# Designing a minibinder against a Rhodospirillales C-type lysozyme inhibitor domain-containing protein

Target sequence: MKILFFTFSFLFFISTVKAGSVDGRAILCKSSKQIDQDNPWRGYFFEKGQVFSLHIHGYDTIKLKLGNYSYGGGTKYIVWGRYRQTLDRKTLKLNDATCSLSSKDKIKTFLNQIITRAKIENKL

Starting binder: SLADLPPELAEYFRTAAEEAIAEETGGDPVRDVTYEVFRDPDGRLYGHAYFRHGDEAEAVEVALPAQ

All structures and binding outcomes here are computed predictions, and none has been tested by experiment.

## Binder strand 3 and its neighbours

The first design combines E24T, E56A and A59R. Binder E24 grazes target F52 and K65, E56 forms a salt bridge with target K108, and A59 shares a backbone hydrogen bond with target K63. Together the changes seem to diminish predicted affinity greatly. No reliable bound arrangement emerges, possibly because the K108 bridge is removed while arginine crowds the paired strands.

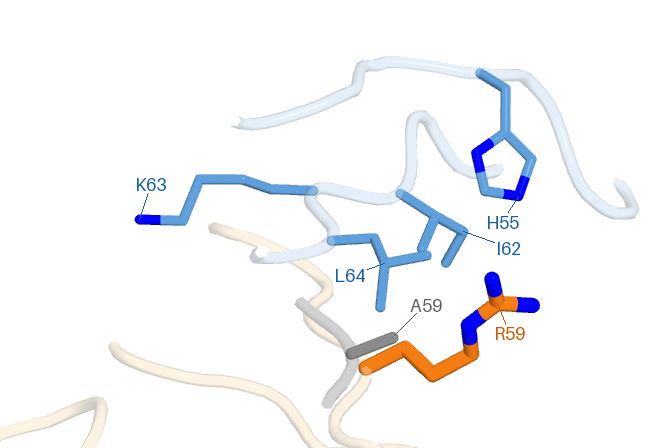
A59R near target H55, I62, K63 and L64, with the old side chain gray, the new one orange and target residues blue. The close-ups each come from a single predicted structure, whose polar contacts are dashed; the discussion ignores those that don't recur across predictions.

Next come E56M, E58P and V60I. Binder E56 pairs with target K108, E58 rests against target K63, and V60 brushes target L64. Here is the call: predicted binding is sharply down. The binder cannot be placed with confidence. Proline lacks a backbone NH and may distort the strand, while methionine cannot replace the lost charge.

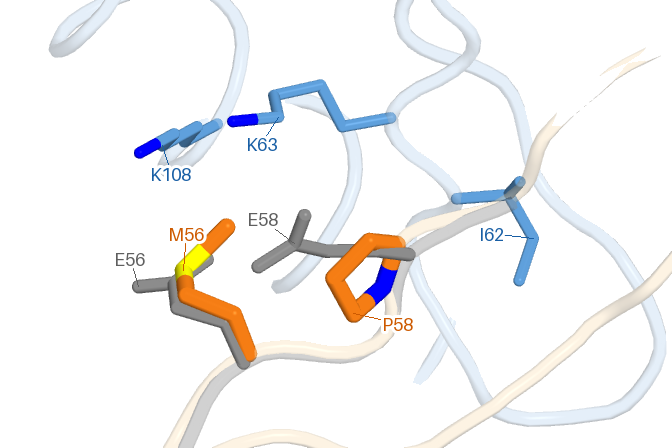
E58P and E56M near target I62, K63 and K108.

E24K, E56D and A57E alter the light contact with target F52 and K65, the bridge to target K108, and an alanine lying against target D60. Introduce them and what you get is a steep decline in predicted binding. No convincing complex forms. Both K24 and E57 could face like charges, and aspartate may be too short for the bridge.

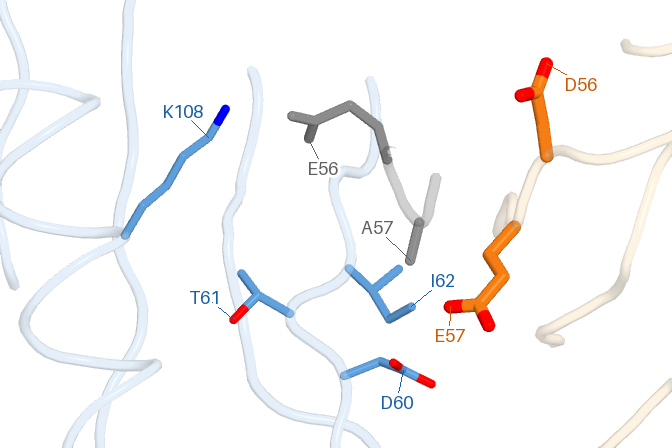
A57E and E56D near target D60, T61, I62 and K108.

The next design carries D40E, R52H and A57N. Binder D40 bridges to target R82, while R52 bridges to target D60, which A57 also touches. Introduced into this binder, the set is a setback for predicted binding. N57 keeps alanine's contacts, but E40 trades its bridge for a hydrogen bond to target Y83. H52 loses target D60, probably because histidine is shorter and mostly uncharged.

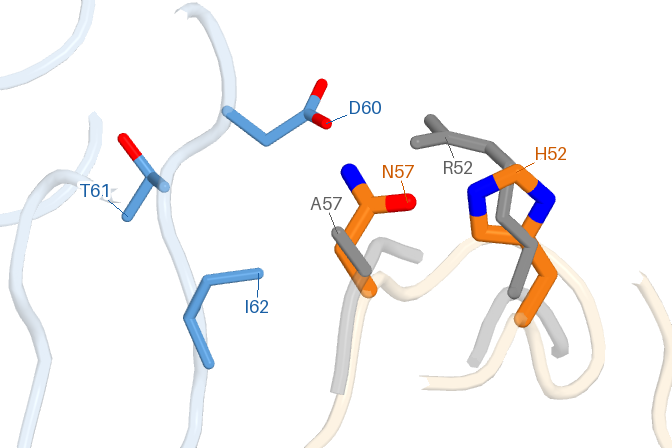
A57N and R52H near target D60, T61 and I62.

R52Y, E56Y and A57S replace the residues bridging to target D60 and K108, and the alanine beside D60. It seems that this combination, placed in the starting design, is unfavorable to predicted binding. Binder Y52 and S57 hydrogen-bond to target D60, while Y56 finds no lasting partner. Neutral hydrogen bonds may be a poor exchange for charge pairs.

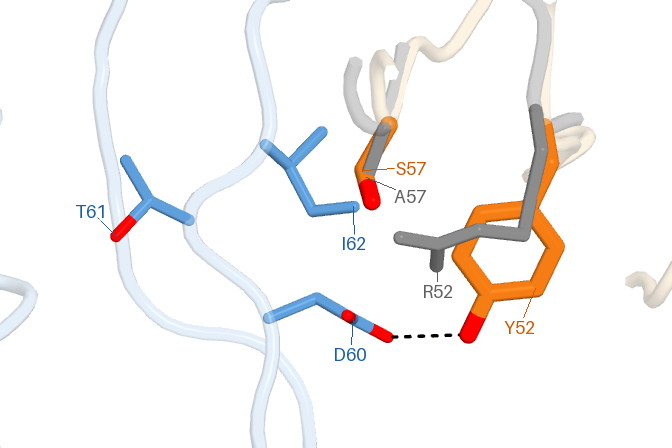
A57S and R52Y near target D60, T61 and I62.

D40S and E56K change the acids that pair with target R82 and K108. One would expect this variant to bind much more weakly than the starting design. It has no dependable bound model, plausibly because serine drops a complementary charge and lysine repels target K108.

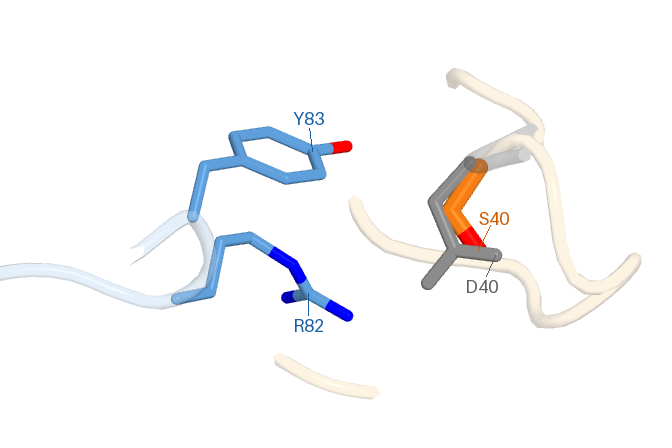
D40S near target R82 and Y83, with the variant laid onto the earlier design's pose.

E56R, E58Q and A59M act on the bridge to target K108 and on side-chain and backbone contacts with target K63. They seem to diminish predicted affinity severely. The binder's placement becomes uncertain, with charge reversal at position 56 and bulk at 59 both plausible causes.

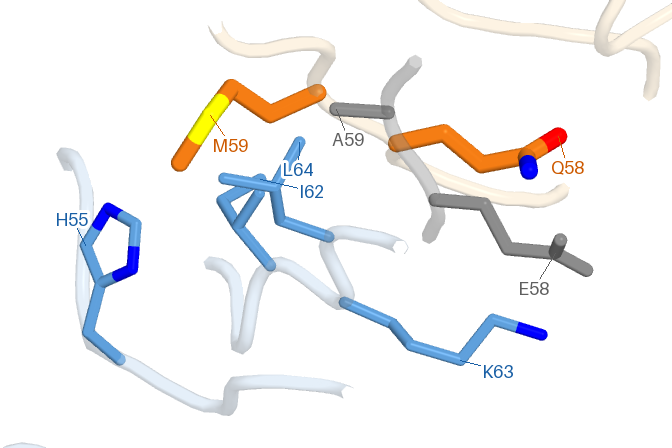
A59M and E58Q near target H55, I62, K63 and L64.

## Binder strands 1 and 2, near target H57, R82 and Y83

F38K and L45P replace binder residues with no lasting target contact. The call for this pair is that predicted binding is up, and both changes are carried forward. Neither new residue engages the target. Binder D40 gains a hydrogen bond to target Y83, while E36 loses its bond to target H57 and Y46 leaves target R82. These contacts do not explain the gain.

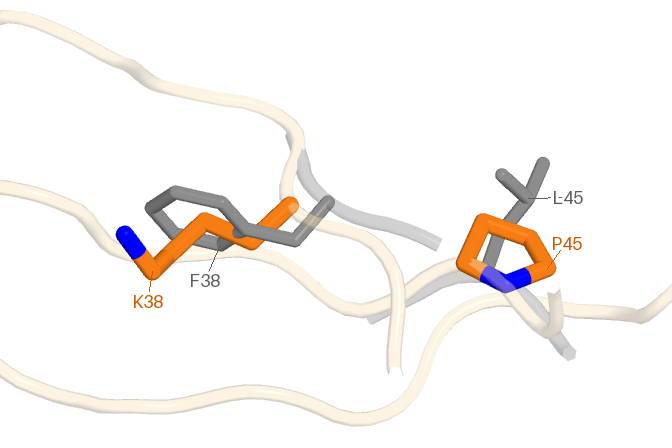
F38K and L45P, with no target residue close enough to draw.

E36L, D40R and E61Q follow. Binder E36 skims target H57, D40 hydrogen-bonds to target Y83, and E61 skims target L64. Introduce these and the result is a large decline in modelled binding. R40 sits close to target R82, suggesting repulsion, and neighbouring binder P41 loses its contact with target Y83.

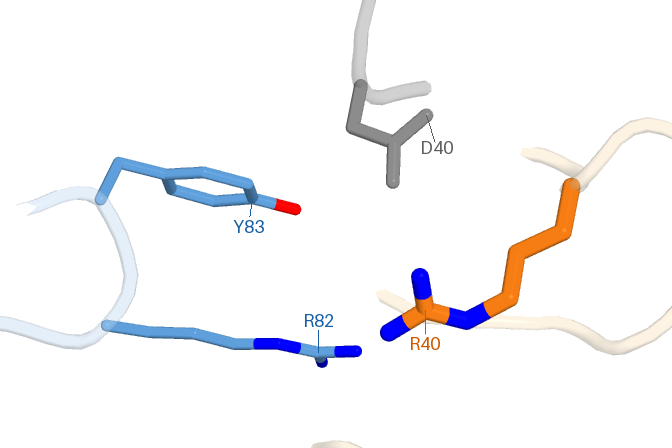
D40R near target R82 and Y83, with the old binder laid onto the new pose.

Another design combines E8D, E36R and H48E. Binder E8 has no steady partner, while E36 and H48 lightly touch target H57 and L64, respectively. In this binder, the set is an improvement for predicted binding, and it is kept. The changed positions make much the same contacts, so the benefit may be indirect. Binder E24 gains a bridge to target K65, the R39 backbone bonds to target Y83 as D40's bond lapses, and Y46 returns to target R82.

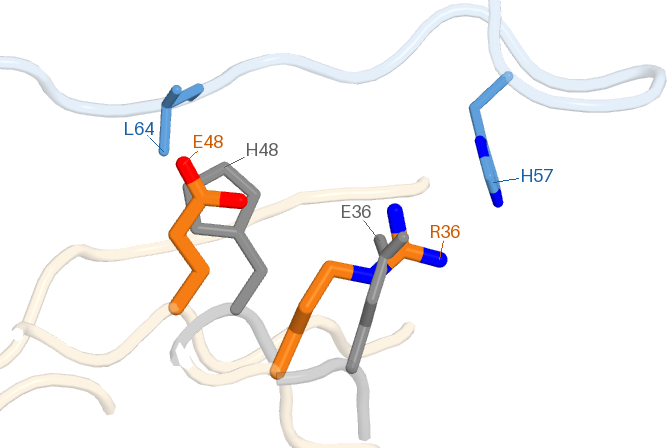
E36R and H48E near target H57 and L64.

## Along target K63 to L66

P6S and H53L change binder residues without steady contacts, and the accompanying E58Y replaces an acid now bridging to target K63. Placed in the best design so far, they appear highly unfavorable to predicted binding. Y58 still lies against target K63 but cannot pair with its charge. Binder E24 also loses its bridge there, and A59 its backbone bond to target K65, suggesting looser strand pairing.

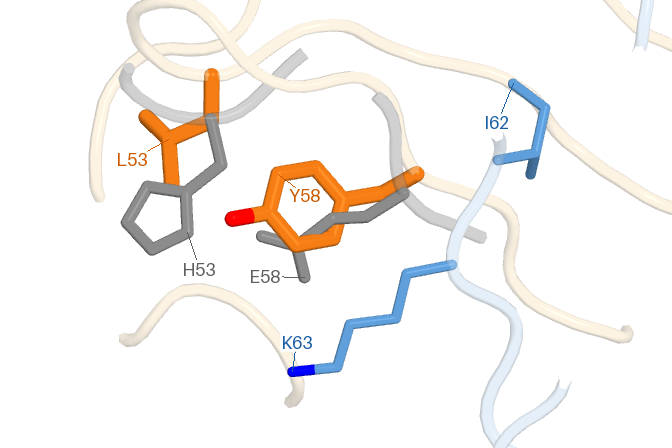
E58Y and H53L near target I62 and K63.

Next are P41E, V60M and E61Q. Binder P41 rests on target Y83, V60 grazes target L64 and K65, and E61 now bridges to target R82. One would expect far weaker binding than with the best design so far. E41 and M60 keep similar contacts, but neutral Q61 loses the bridge, a likely cost. Target K63 also exchanges binder E24 for E56 as a partner.

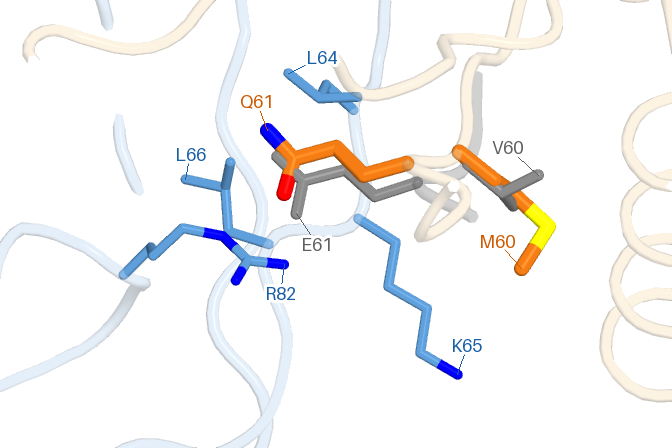
E61Q and V60M near target L64, K65, L66 and R82.

E58Y is then combined with V62L and A63L. Binder E58 pairs with target K63, while V62 and A63 just reach target R82. This set seems to diminish computed affinity greatly. Binder L63 settles against target R82, but Y58 offers only packing, E24 loses its bridge to target K65, and R39 its bond to target Y83. Added packing apparently fails to make up for these polar contacts.

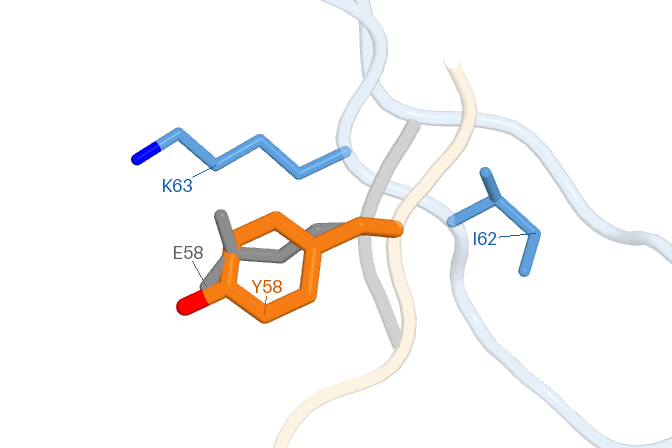
E58Y near target I62 and K63.

E24R, A59L and E61R replace the acid bridging to target K63 and K65, the alanine paired with their backbone, and the acid facing target R82. The prediction here is that binding is far down. No trustworthy complex results. The arginines probably meet repulsion from this basic surface, and leucine may not fit beside target L64.

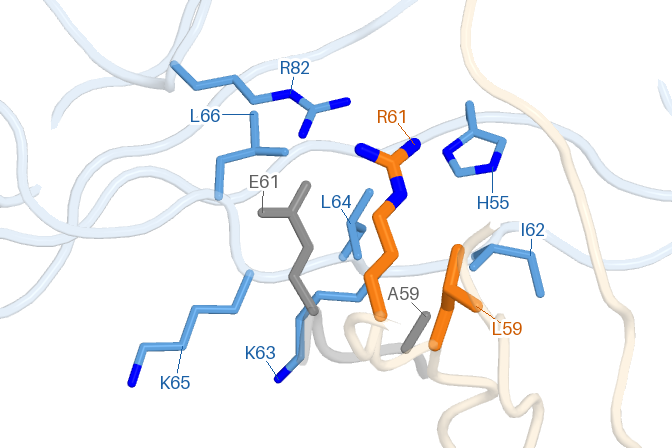
A59L and E61R near target H55, I62 through L66, and R82.

## The binder sheet facing target H57 and I62

The next changes are D4E, L9Q and Y50H. Binder D4 and L9 have no steady target contact, and Y50 lies against target I62. Make these changes and what you get is an improvement in predicted binding, so all are carried forward. H50 only grazes target I62, while binder E48 now rests on target L64. The smaller ring may let the sheet settle, though the other changes could also contribute.

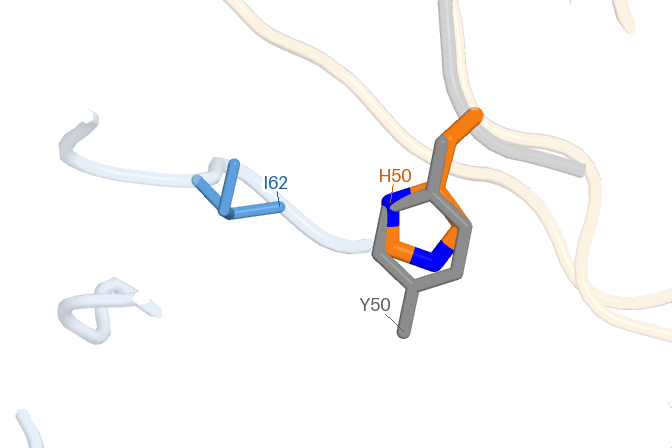
Y50H near target I62.

R36E and H50Y restore starting residues, alongside Y46F. Binder R36 now hydrogen-bonds to target H57, H50 brushes target I62, and Y46 leans on target R82. Introduced together, they are a setback for modelled binding. F46 contacts target R82 and Y83, and Y50 regains its packing on target I62. However, E36 lacks the hydrogen bond and E48 loses its packing on target L64, which may outweigh those gains.

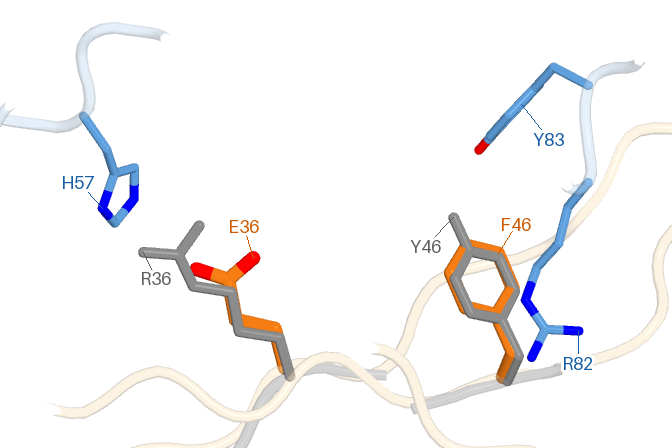
Y46F and R36E near target H57, R82 and Y83.

## Target R82, K108 and the paired strands

Y46N and E56W replace the ring against target R82 and the acid paired with target K108. It seems that this pair, in the best design so far, is strongly unfavorable to predicted binding. W56 spreads over target L54, K63, K104 and K108, but N46 loses contact and binder E24 no longer bridges to target K63. Tryptophan's broad surface apparently cannot offset the losses.

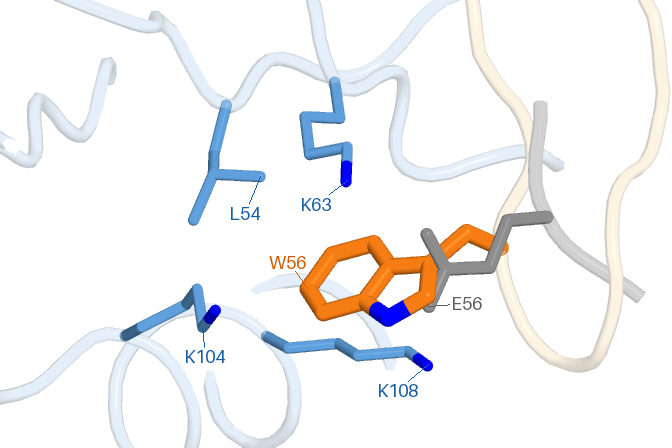
E56W near target L54, K63, K104 and K108.

D40E, Y46H and E56Y come next. Binder D40 now only skims target R82 and Y83, Y46 rests on target R82, and E56 bridges to target K108. One would expect this variant to hold the target much more weakly than the best design so far. Its bound position is unresolved. An earlier design with E56Y stayed in place, so the accompanying changes may add to the damage.

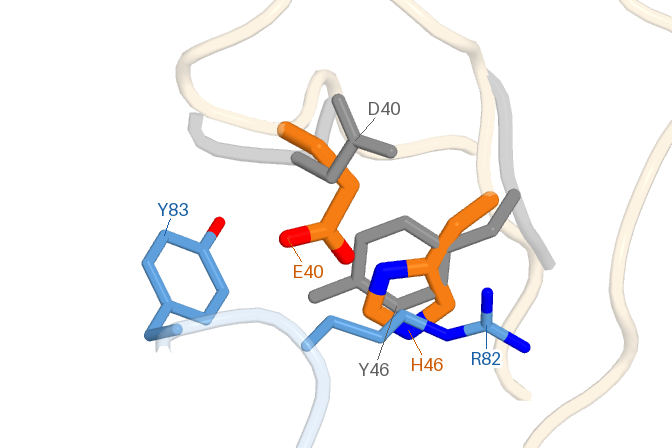
D40E and Y46H near target R82 and Y83, with the variant laid onto the earlier design's pose.

R36Q and A59E change the arginine bonded to target H57 and the alanine that touches target L64 and pairs with the adjoining backbone. They seem to diminish predicted affinity sharply. No reliable complex emerges, as in every design with a larger residue at binder position 59. That pattern suggests limited room, although no design changes this position alone.

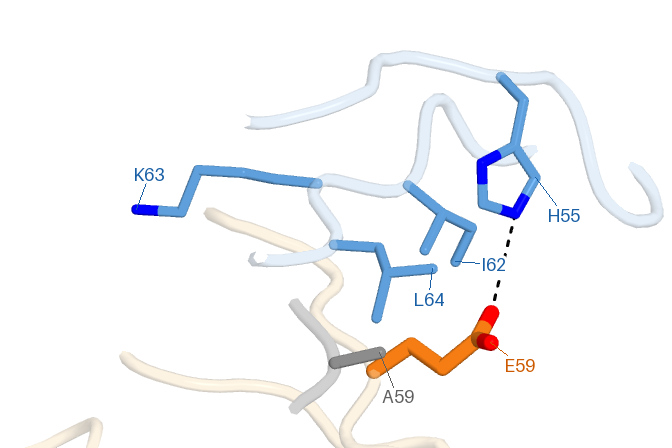
A59E near target H55, I62, K63 and L64.

## The whole interface

The best design overall carries D4E, E8D, L9Q, E36R, F38K, L45P, H48E and Y50H. Its interface is modelled with confidence, and its predicted binding is far better than that of the start.

Final binder: SLAELPPDQAEYFRTAAEEAIAEETGGDPVRDVTYRVKRDPDGRPYGEAHFRHGDEAEAVEVALPAQ

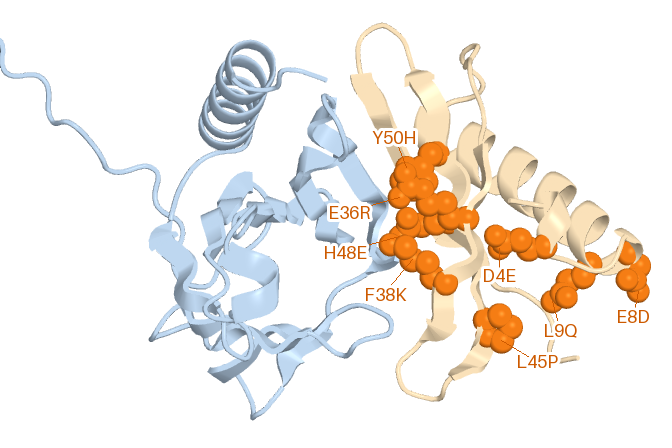
The final complex, with the target pale blue, the binder pale orange and side chains that differ from the start as orange spheres.

The predictions favor a binder whose strand 3 pairs with the backbone of target K63 and K65 through small residues, A57 and A59. Around that pairing they favor complementary charges: binder E24 with target K63 and K65, E58 with target K63, E56 with target K108, E61 with target R82, and R52 with target D60.

Across the rest of the sheet, the favored arrangement sets binder R36 against target H57, E48 against target L64, and histidine at position 50 near target I62. Binder P41, the Y46 ring and the R39 backbone hold the target's R82–Y83 loop. Because changes always come in groups, each preference is an inference.

The predictions argue against bulk at binder position 59, proline in strand 3, a positive side chain facing target R82, and trading salt bridges for aromatic packing. Every predicted gain leaves strand 3 and the bridging residues unchanged and comes from positions around or away from them.